The target was a DUF1344 domain-containing protein from Rhizobium, possibly just one domain of it. Its binding site combined strands with neighbouring loops, and the binder was an antibody Fv. All structures and binding effects described here were predicted from modelled interfaces, not measured.

Target sequence: MITAAMLVLAPISAASAAQTSGTITAISKNADTITLSDGKTYSLPEGIEDTKLRVGDKVKLTYADKGGKAVISHVIPQK

Starting Fv: VH: QVQLVETGGGLVQPGGSLRLSCEASEITISKYDMTWVRQAPGKGLEWVSLITRDGTTYLSDSLKGRFTVSRDNSKNTMNLEMNSLRAGDTAVYYCARNSFLGPGLIDVWGQGTTVTVSS VL: AIQLTQSPSSLSASVGDRVTITCQATHDIETYLNWYQQKPGKAPKLLIYDADNLHTGVPSRFSGSGFGTTFTFTISSLQPEDIATYFCHQSLEPPTIFGPGTKVEIK

In silico complex, binder last:
């Protein structure tokens, strides 16, 4: 794992970003969040237009902590 | 429909400079990472640069010091400044939008602008 | 740095044939492998992302599979409009390079 320099540059690479996988258990459109089967809540970034997320979907997320929130960089559908 | 339109290509002498612009419609580019990809005549696709929505820039190692990527969110544009141009820089240059569905994934491409470096 | 190869470099097939293209990576890239179609004189178009996800609006005759270092792209029944060059693309880490391409023609 590349740590200090890649953490500064992390948003563009799966190898350098925080990742988690799980099933979506809740979606809050008001709060722009999703909750995964790990019980954690992740924030969707502003402007996500084409993502059709549903409770029950399996996903892999990449994210970074910003201001005490886990802010999603990418949501990748899993089969 | 989301569109990306590149401008600024043309014929330039070796050692010269060009500035490419990419104007986006029906999206706000400040919300996306954006990429430049080039394709030399008869060749494959070559990644050139990325600018993240935070403004961090990445360039191909062979282009550092000669090319600069930037964006102007007030004009909804991304730019590529190209200096000290060489024959090997002759290519179609594509503006591209990165997708939320995967790191480094490109889901929208412009039609490209042609840069020709020739005496 | 990660390198990609594609096999074959070109192929010619009849309408209705099943076409298979292989992409090999020098490093384990998990599922971070995407497929693009480029028709002559046009910009590339995304077909498959994350090894096997069909991008919105792409016909179901296109599919992908693979994990790690070996990936396969398939056209189940070749159509005349599928004449193009097909590129694999790794997105695990920068530089997010493209494979050399496979040119598909109708015989």
């Amino acid at each position: 794992m590349i740590t200090a320099a890649m953490l500064v540059l992390a948003p563009i690479s799966a190898a350098s970003a925080a990742q988690t996988s799980g099933t979506i258990t809740a979606i809050s459109k008001n709060a722009d969040t999703i909750t995964l089967s790990d019980g954690k809540t992740y924030s969707l970034p502003e402007g996500i237009e084409d993502t059709k997320l549903r409770v029950g979907d399996k996903v892999k997320l990449t994210y970074a902590d910003k201001g005490g929130k886990a802010v999603i960089s990418h949501v990748i559908p899993q089969k | 429909q989301v569109q990306l339109v590149e401008t600024g290509g043309g014929l330039v002498q070796p050692g010269g400079s060009l500035r490419l612009s990419c104007e986006a419609s029906e999206i706000t580019i400040s919300k996306y990472d954006m990429t430049w990809v080039r394709q030399a005549p008869g060749k494959g696709l070559e990644w050139v640069s990325l600018i993240t929505r935070d403004g961090t820039t990445y360039l191909s190692d062979s282009l550092k010091g000669r090319f600069t990527v930037s964006r102007d969110n007030s004009k909804n544009t991304m730019n590529l400044e190209m200096n000290s141009l060489r024959a090997g820089d002759t290519a179609v240059y594509y503006c591209a939008r990165n997708s939320f569905l995967g790191p480094g994934l490109i889901d929208v491409w412009g039609q490209g602008t042609t840069v020709t470096v020739s005496s | 740095a990660i390198q990609l190869t594609q096999s074959p470099s070109s192929l010619s097939a009849s309408v209705g044939d099943r076409v298979t293209i292989t992409c090999q990576a020098t490093h384990d890239i998990e599922t971070y492998l995407n497929w693009y179609q480029q028709k002559p004189g046009k910009a590339p178009k995304l077909l498959i992302y994350d090894a096997d996800n069909l991008h919105t609006g792409v016909p179901s005759r296109f599919s992908g599979s693979g994990f790690g270092t070996t990936f396969t792209f398939t056209i189940s029944s070749l159509q005349p409009e599928d004449i193009a060059t097909y590129f694999c693309h790794q997105s695990l880490e920068p530089p997010t390079i493209f494979g050399p391409g496979t040119k598909v023609e109708i015989k």

Numbering runs sequentially along each chain. The target's strands contributed Gln19, Lys60 and Ile72 through Pro77, while its loops supplied Leu44 through Ile48, Thr51, Lys52, Gln78 and Lys79. The starting Fv served as the first working design.

The first candidate, carrying heavy-chain D33E and F100K with light-chain D50S, was predicted to underperform the working design. In CDR-H3, Phe100 had rested against target Pro45 and Ile48. Lysine exchanged that packing for a salt bridge to target Asp50 and hydrogen bonds to the loop backbone. Light-chain Ser50 lost the aspartate's hydrogen bond to target Gln78, and heavy-chain Glu33 remained marginal. The new polar contacts may not have repaid these losses, though the pose also shifted.

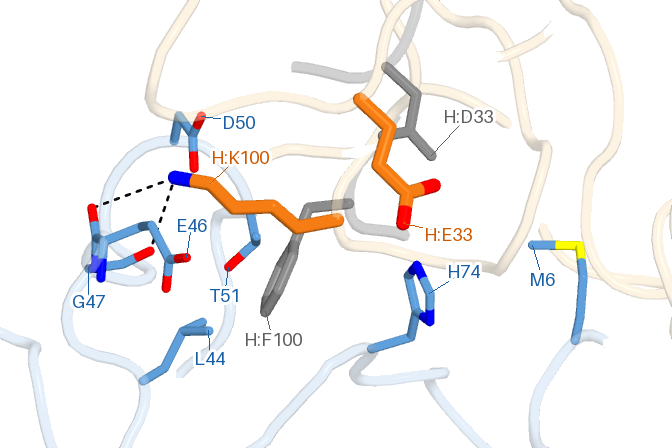
Heavy-chain F100K and D33E near target Leu44, Asp50 and His74, with old side chains gray, new ones orange and target residues blue. Each close-up shows one of several predicted models, with close polar atoms joined by dashes; only those that persist from model to model count as bonds in the text.

Heavy-chain P103S, placed in the working design, shifted predicted binding sharply for the worse. This CDR-H3 proline had packed against target Ala14 and His74, and with serine no reliable pose emerged. Proline's rigid ring may both supply a nonpolar surface and hold the loop in shape.

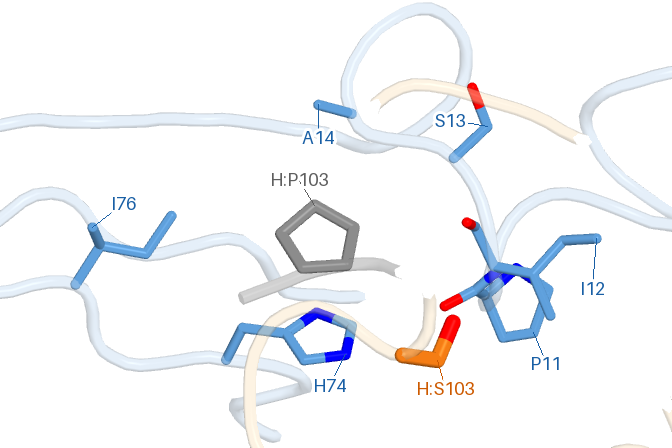
Heavy-chain P103S, overlaid on the earlier pose, near target Ala14 and His74.

Light-chain Y32A yielded a looser predicted binder. The CDR-L1 tyrosine had leaned on target Ala14 and hydrogen-bonded to Gln19 and Lys60. Alanine made no lasting contact, suggesting that the ring's reach and its hydroxyl mattered.

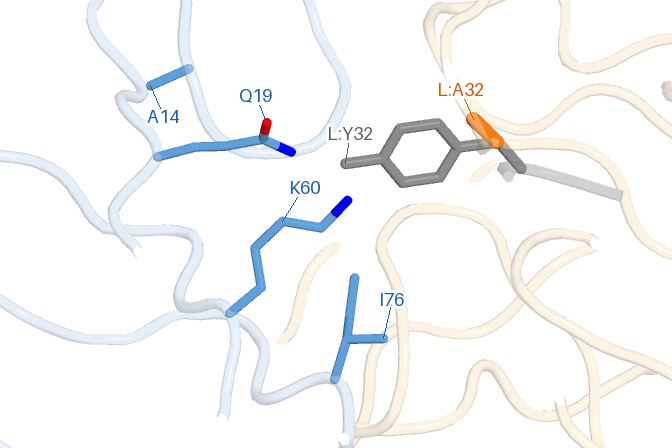
Light-chain Y32A near target Ala14, Gln19 and Lys60.

The candidate combining heavy-chain Y58Q and L101H with light-chain D50S was predicted to be strongly affinity-lowering. In CDR-H3, Leu101 had packed on target Pro77, whereas histidine hydrogen-bonded to the backbone of Thr51 and Val75. Heavy-chain Gln58 made no stable contact, and light-chain Ser50 only grazed target Ile76. The pose moved, costing light-chain hydrogen bonds to target Gln19, Gln78 and Lys79, which may explain the decline.

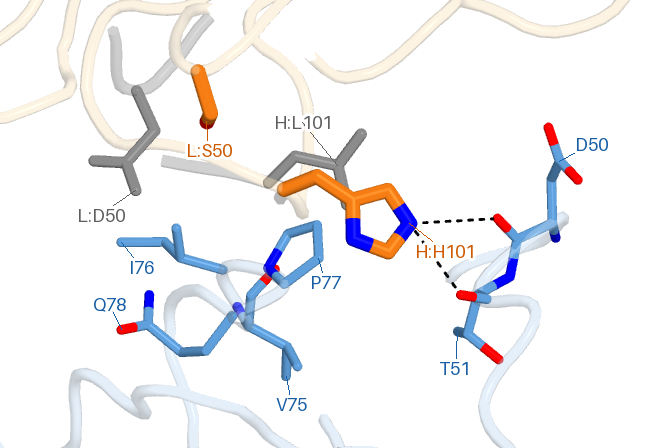
Heavy-chain L101H and light-chain D50S near target Thr51, Val75, Ile76 and Pro77.

With heavy-chain K31H, D33E and F100I, the Fv was predicted to outperform the working design, and replaced it. Ile100 kept the packing on target Pro45 and Ile48 and the backbone hydrogen bond with Val75, and now packed against Val75 too. Its branched shape plausibly suited this nonpolar patch. In CDR-H1, His31 still met target Gly47, Glu33 brushed His74, and the shifted pose brought Tyr32 onto Ile48. No one substitution could take the credit from this comparison.

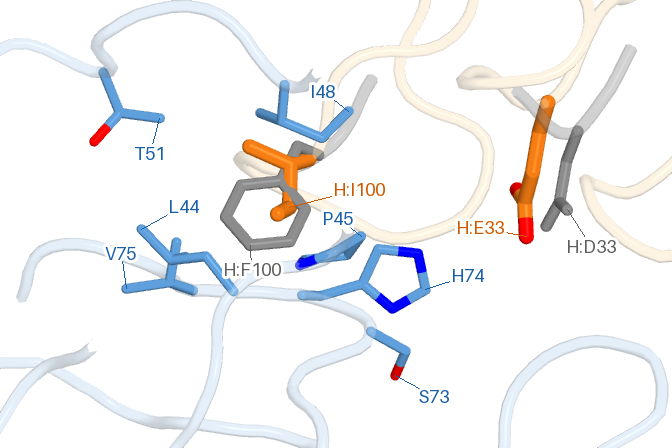
Heavy-chain F100I and D33E near target Pro45, Ile48, His74 and Val75.

Heavy-chain E26K and P103L, introduced with light-chain L92I, moved predicted binding far in the unfavorable direction. Heavy-chain position 26 stayed peripheral, while Leu103 kept target His74 and added Ile76. However, light-chain Ile92 lost the leucine's contact with target Val8, and in the altered pose light-chain Asp50 and Asp52 lost their packing on Ile76 and Lys79. Extra packing at one spot apparently did not offset disruption elsewhere.

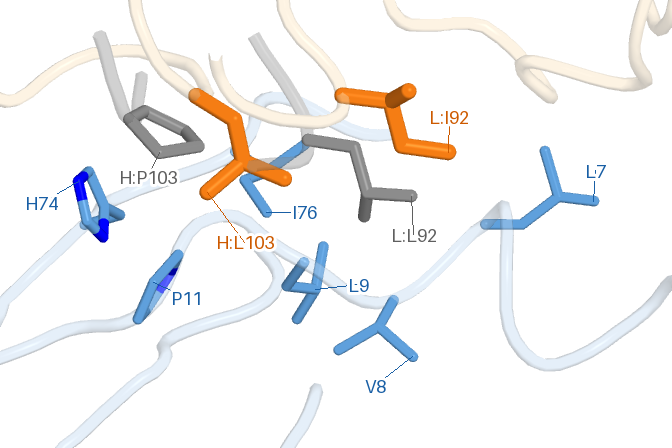
Heavy-chain P103L and light-chain L92I near target Val8, His74 and Ile76.

Light-chain D52E gave a binder predicted to be about equivalent to the working design, and was not retained. This CDR-L2 position lost its backbone hydrogen bond to target Lys79 but still packed against it. Either acidic side chain seemed acceptable beside the lysine.

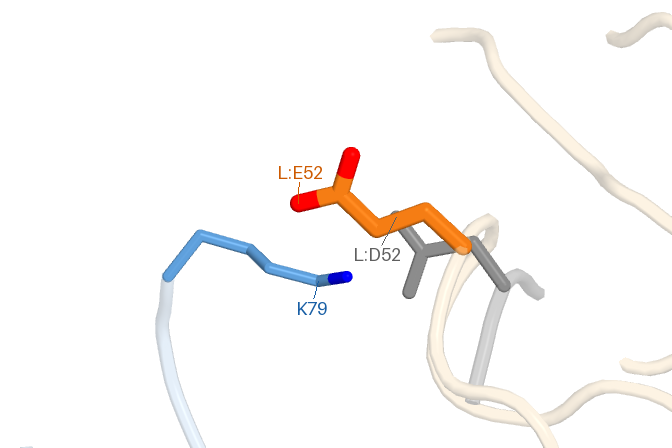
Light-chain D52E beside target Lys79.

The candidate with heavy-chain Y32F, L101I and G102N was computed to be severely affinity-lowering. Tyr32 had packed on target Ile48, while Leu101 and Gly102 lay lightly along the strand around Ile76. No dependable pose remained to explain the result, though replacing glycine might have crowded or strained CDR-H3.

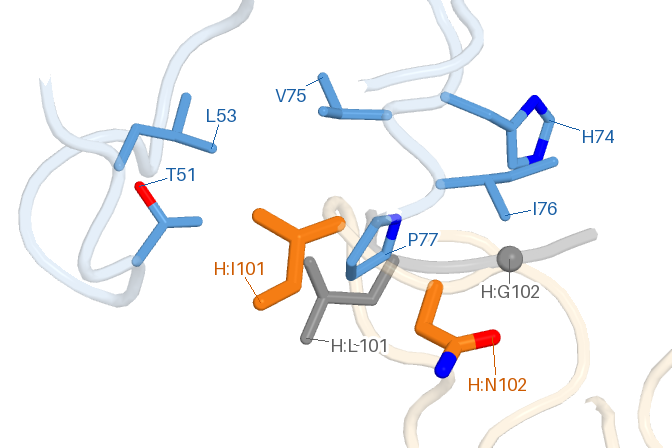
Heavy-chain L101I and G102N near target Thr51, His74, Val75 and Ile76.

Carrying heavy-chain Y58W, the Fv roughly matched the working design in predicted binding, and the tyrosine stayed. This CDR-H2 residue had only skimmed target Ile12, and tryptophan found no consistent contact. A larger ring apparently offered little at the rim of the interface.

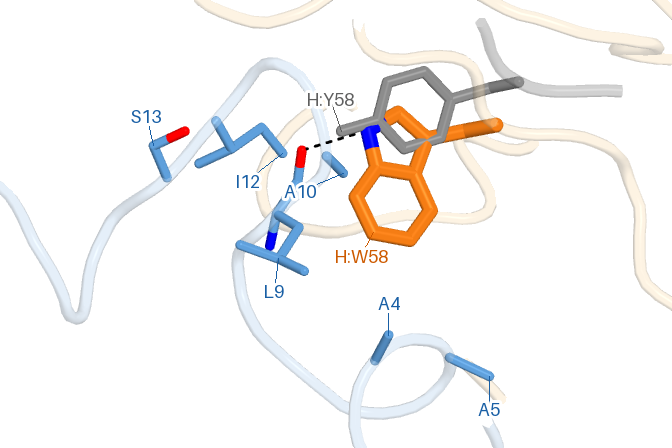
Heavy-chain Y58W near target Ala10 and Ile12.

Heavy-chain I100G and G102V, together with light-chain P94N, shifted predicted binding steeply downward. Light-chain Pro94 had no firm contact to lose, but heavy-chain Gly100 lacked the side chain that had met target Pro45, Ile48 and Val75, and Val102 added bulk beside the strand. Either heavy-chain change could have contributed, but no credible pose was obtained.

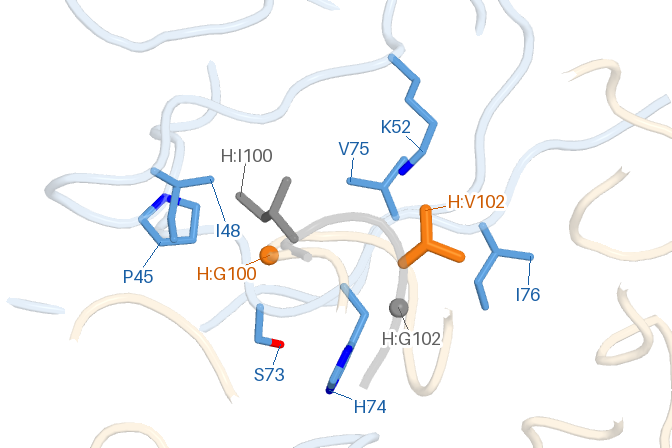
Heavy-chain I100G and G102V near target Pro45, Ile48, His74 and Val75.

Heavy-chain Y32H yielded a tighter predicted binder, which became the working design. Tyrosine had packed on target Ile48, whereas the smaller histidine only brushed Gly47 and Ile48. That lighter contact did not itself explain the gain. Histidine may have let its neighbours settle, since heavy-chain His31 now also met target Glu46 and Ile100 reached Ile72.

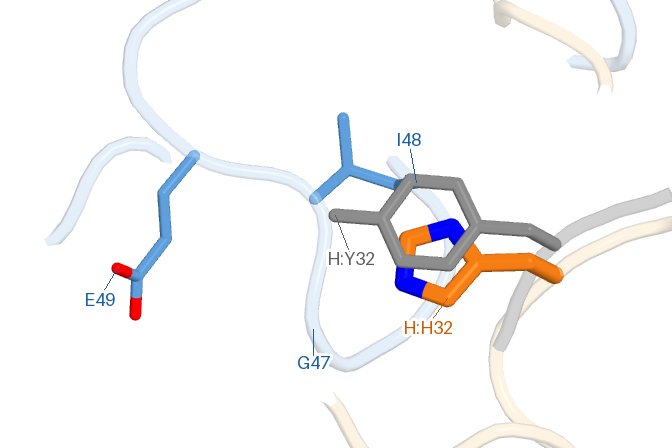
Heavy-chain Y32H near target Gly47 and Ile48.

The candidate with heavy-chain H31K was predicted to be affinity-lowering. Histidine had lain against target Glu46 and Gly47, while the restored lysine scarcely reached Pro45 and Glu46. Heavy-chain Arg97 gained a salt bridge to target Asp50 as the pose shifted, but Ile100 lost its packing on Ile48 and Val75, and light-chain Tyr32 lost its bond to Gln19. The compact ring probably seated this loop better than a flexible cation.

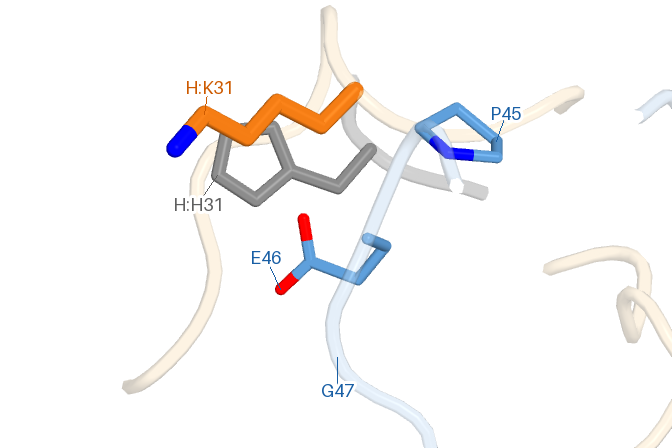
Heavy-chain H31K near target Pro45, Glu46 and Gly47.

With heavy-chain L101F, the Fv was predicted to fall short of the working design. Phenylalanine turned the leucine's glancing contacts with target Thr51, Val75 and Pro77 into firm packing, but neighbouring Ile100 lost target Ile72. The added bulk may have compromised the fit next door.

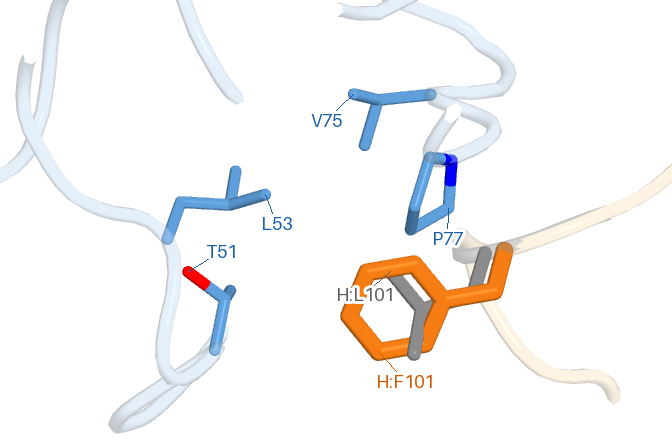
Heavy-chain L101F near target Thr51, Val75 and Pro77.

Heavy-chain I100Y shifted predicted binding unfavorably. Isoleucine had nestled among target Pro45, Ile48, Ile72 and Val75. In a changed pose, tyrosine kept the backbone hydrogen bond with Val75 but packed only on Ile48. The flat, hydroxyl-bearing ring seemed a poorer fit for this hydrophobic patch.

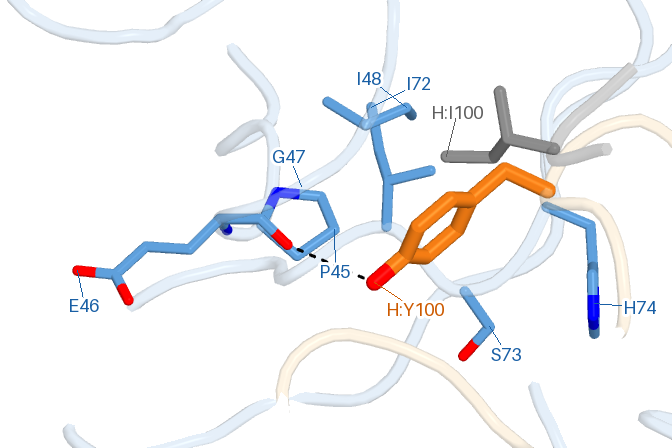
Heavy-chain I100Y near target Pro45, Ile48 and Ile72.

Heavy-chain I100F and G102W with light-chain N53Y yielded a much looser predicted binder. These substitutions put large rings in place of the well-packed isoleucine, the glycine beside target His74 and Ile76, and the asparagine that hydrogen-bonded to the backbone of target Pro77. Crowding was plausible, but without a trustworthy pose the cause remained unresolved.

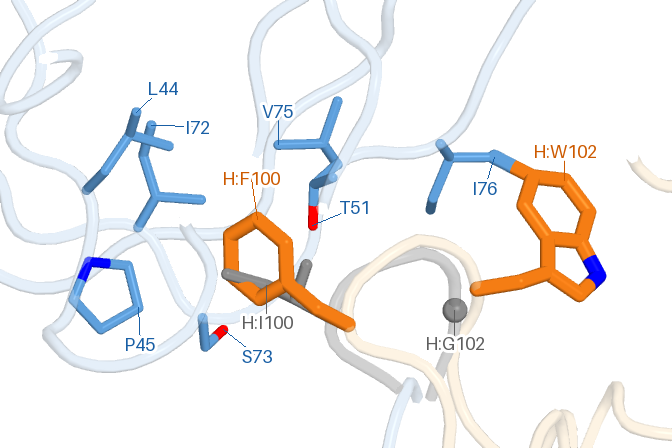
Heavy-chain I100F and G102W near target Pro45, Ile72, Val75 and Ile76.

The best design overall carried heavy-chain K31H, Y32H, D33E and F100I. It had a confidently modelled interface and was predicted to bind far better than the starting Fv.

Final Fv: VH: QVQLVETGGGLVQPGGSLRLSCEASEITISHHEMTWVRQAPGKGLEWVSLITRDGTTYLSDSLKGRFTVSRDNSKNTMNLEMNSLRAGDTAVYYCARNSILGPGLIDVWGQGTTVTVSS VL: AIQLTQSPSSLSASVGDRVTITCQATHDIETYLNWYQQKPGKAPKLLIYDADNLHTGVPSRFSGSGFGTTFTFTISSLQPEDIATYFCHQSLEPPTIFGPGTKVEIK

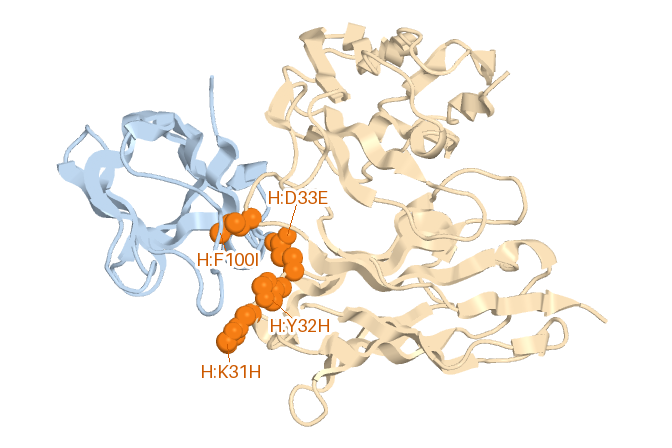
The final complex, with the target pale blue, the binder pale orange and side chains differing from the start as orange spheres.

For this target, the predictions favored a branched aliphatic side chain at heavy-chain position 100, set among target Pro45, Ile48, Ile72 and Val75, with its backbone bonded to Val75. They favored histidines at heavy-chain 31 and 32 along the target's Glu46–Ile48 loop, and proline at 103 against His74. Light-chain Tyr32 was best kept for its hydrogen bonds to target Gln19 and Lys60. Light-chain Tyr49, Asp50, Asp52 and Asn53 covered target Ile76, Pro77 and Lys79, with glutamate also tolerated at 52.

The predictions argued against tyrosine at heavy-chain 100, phenylalanine at 101, lysine at 31 and serine at 103. Replacing heavy-chain Gly102 or light-chain Asp50 also looked risky, although neither was tested alone. Throughout, new contacts tended to count for little when they came at the expense of established ones.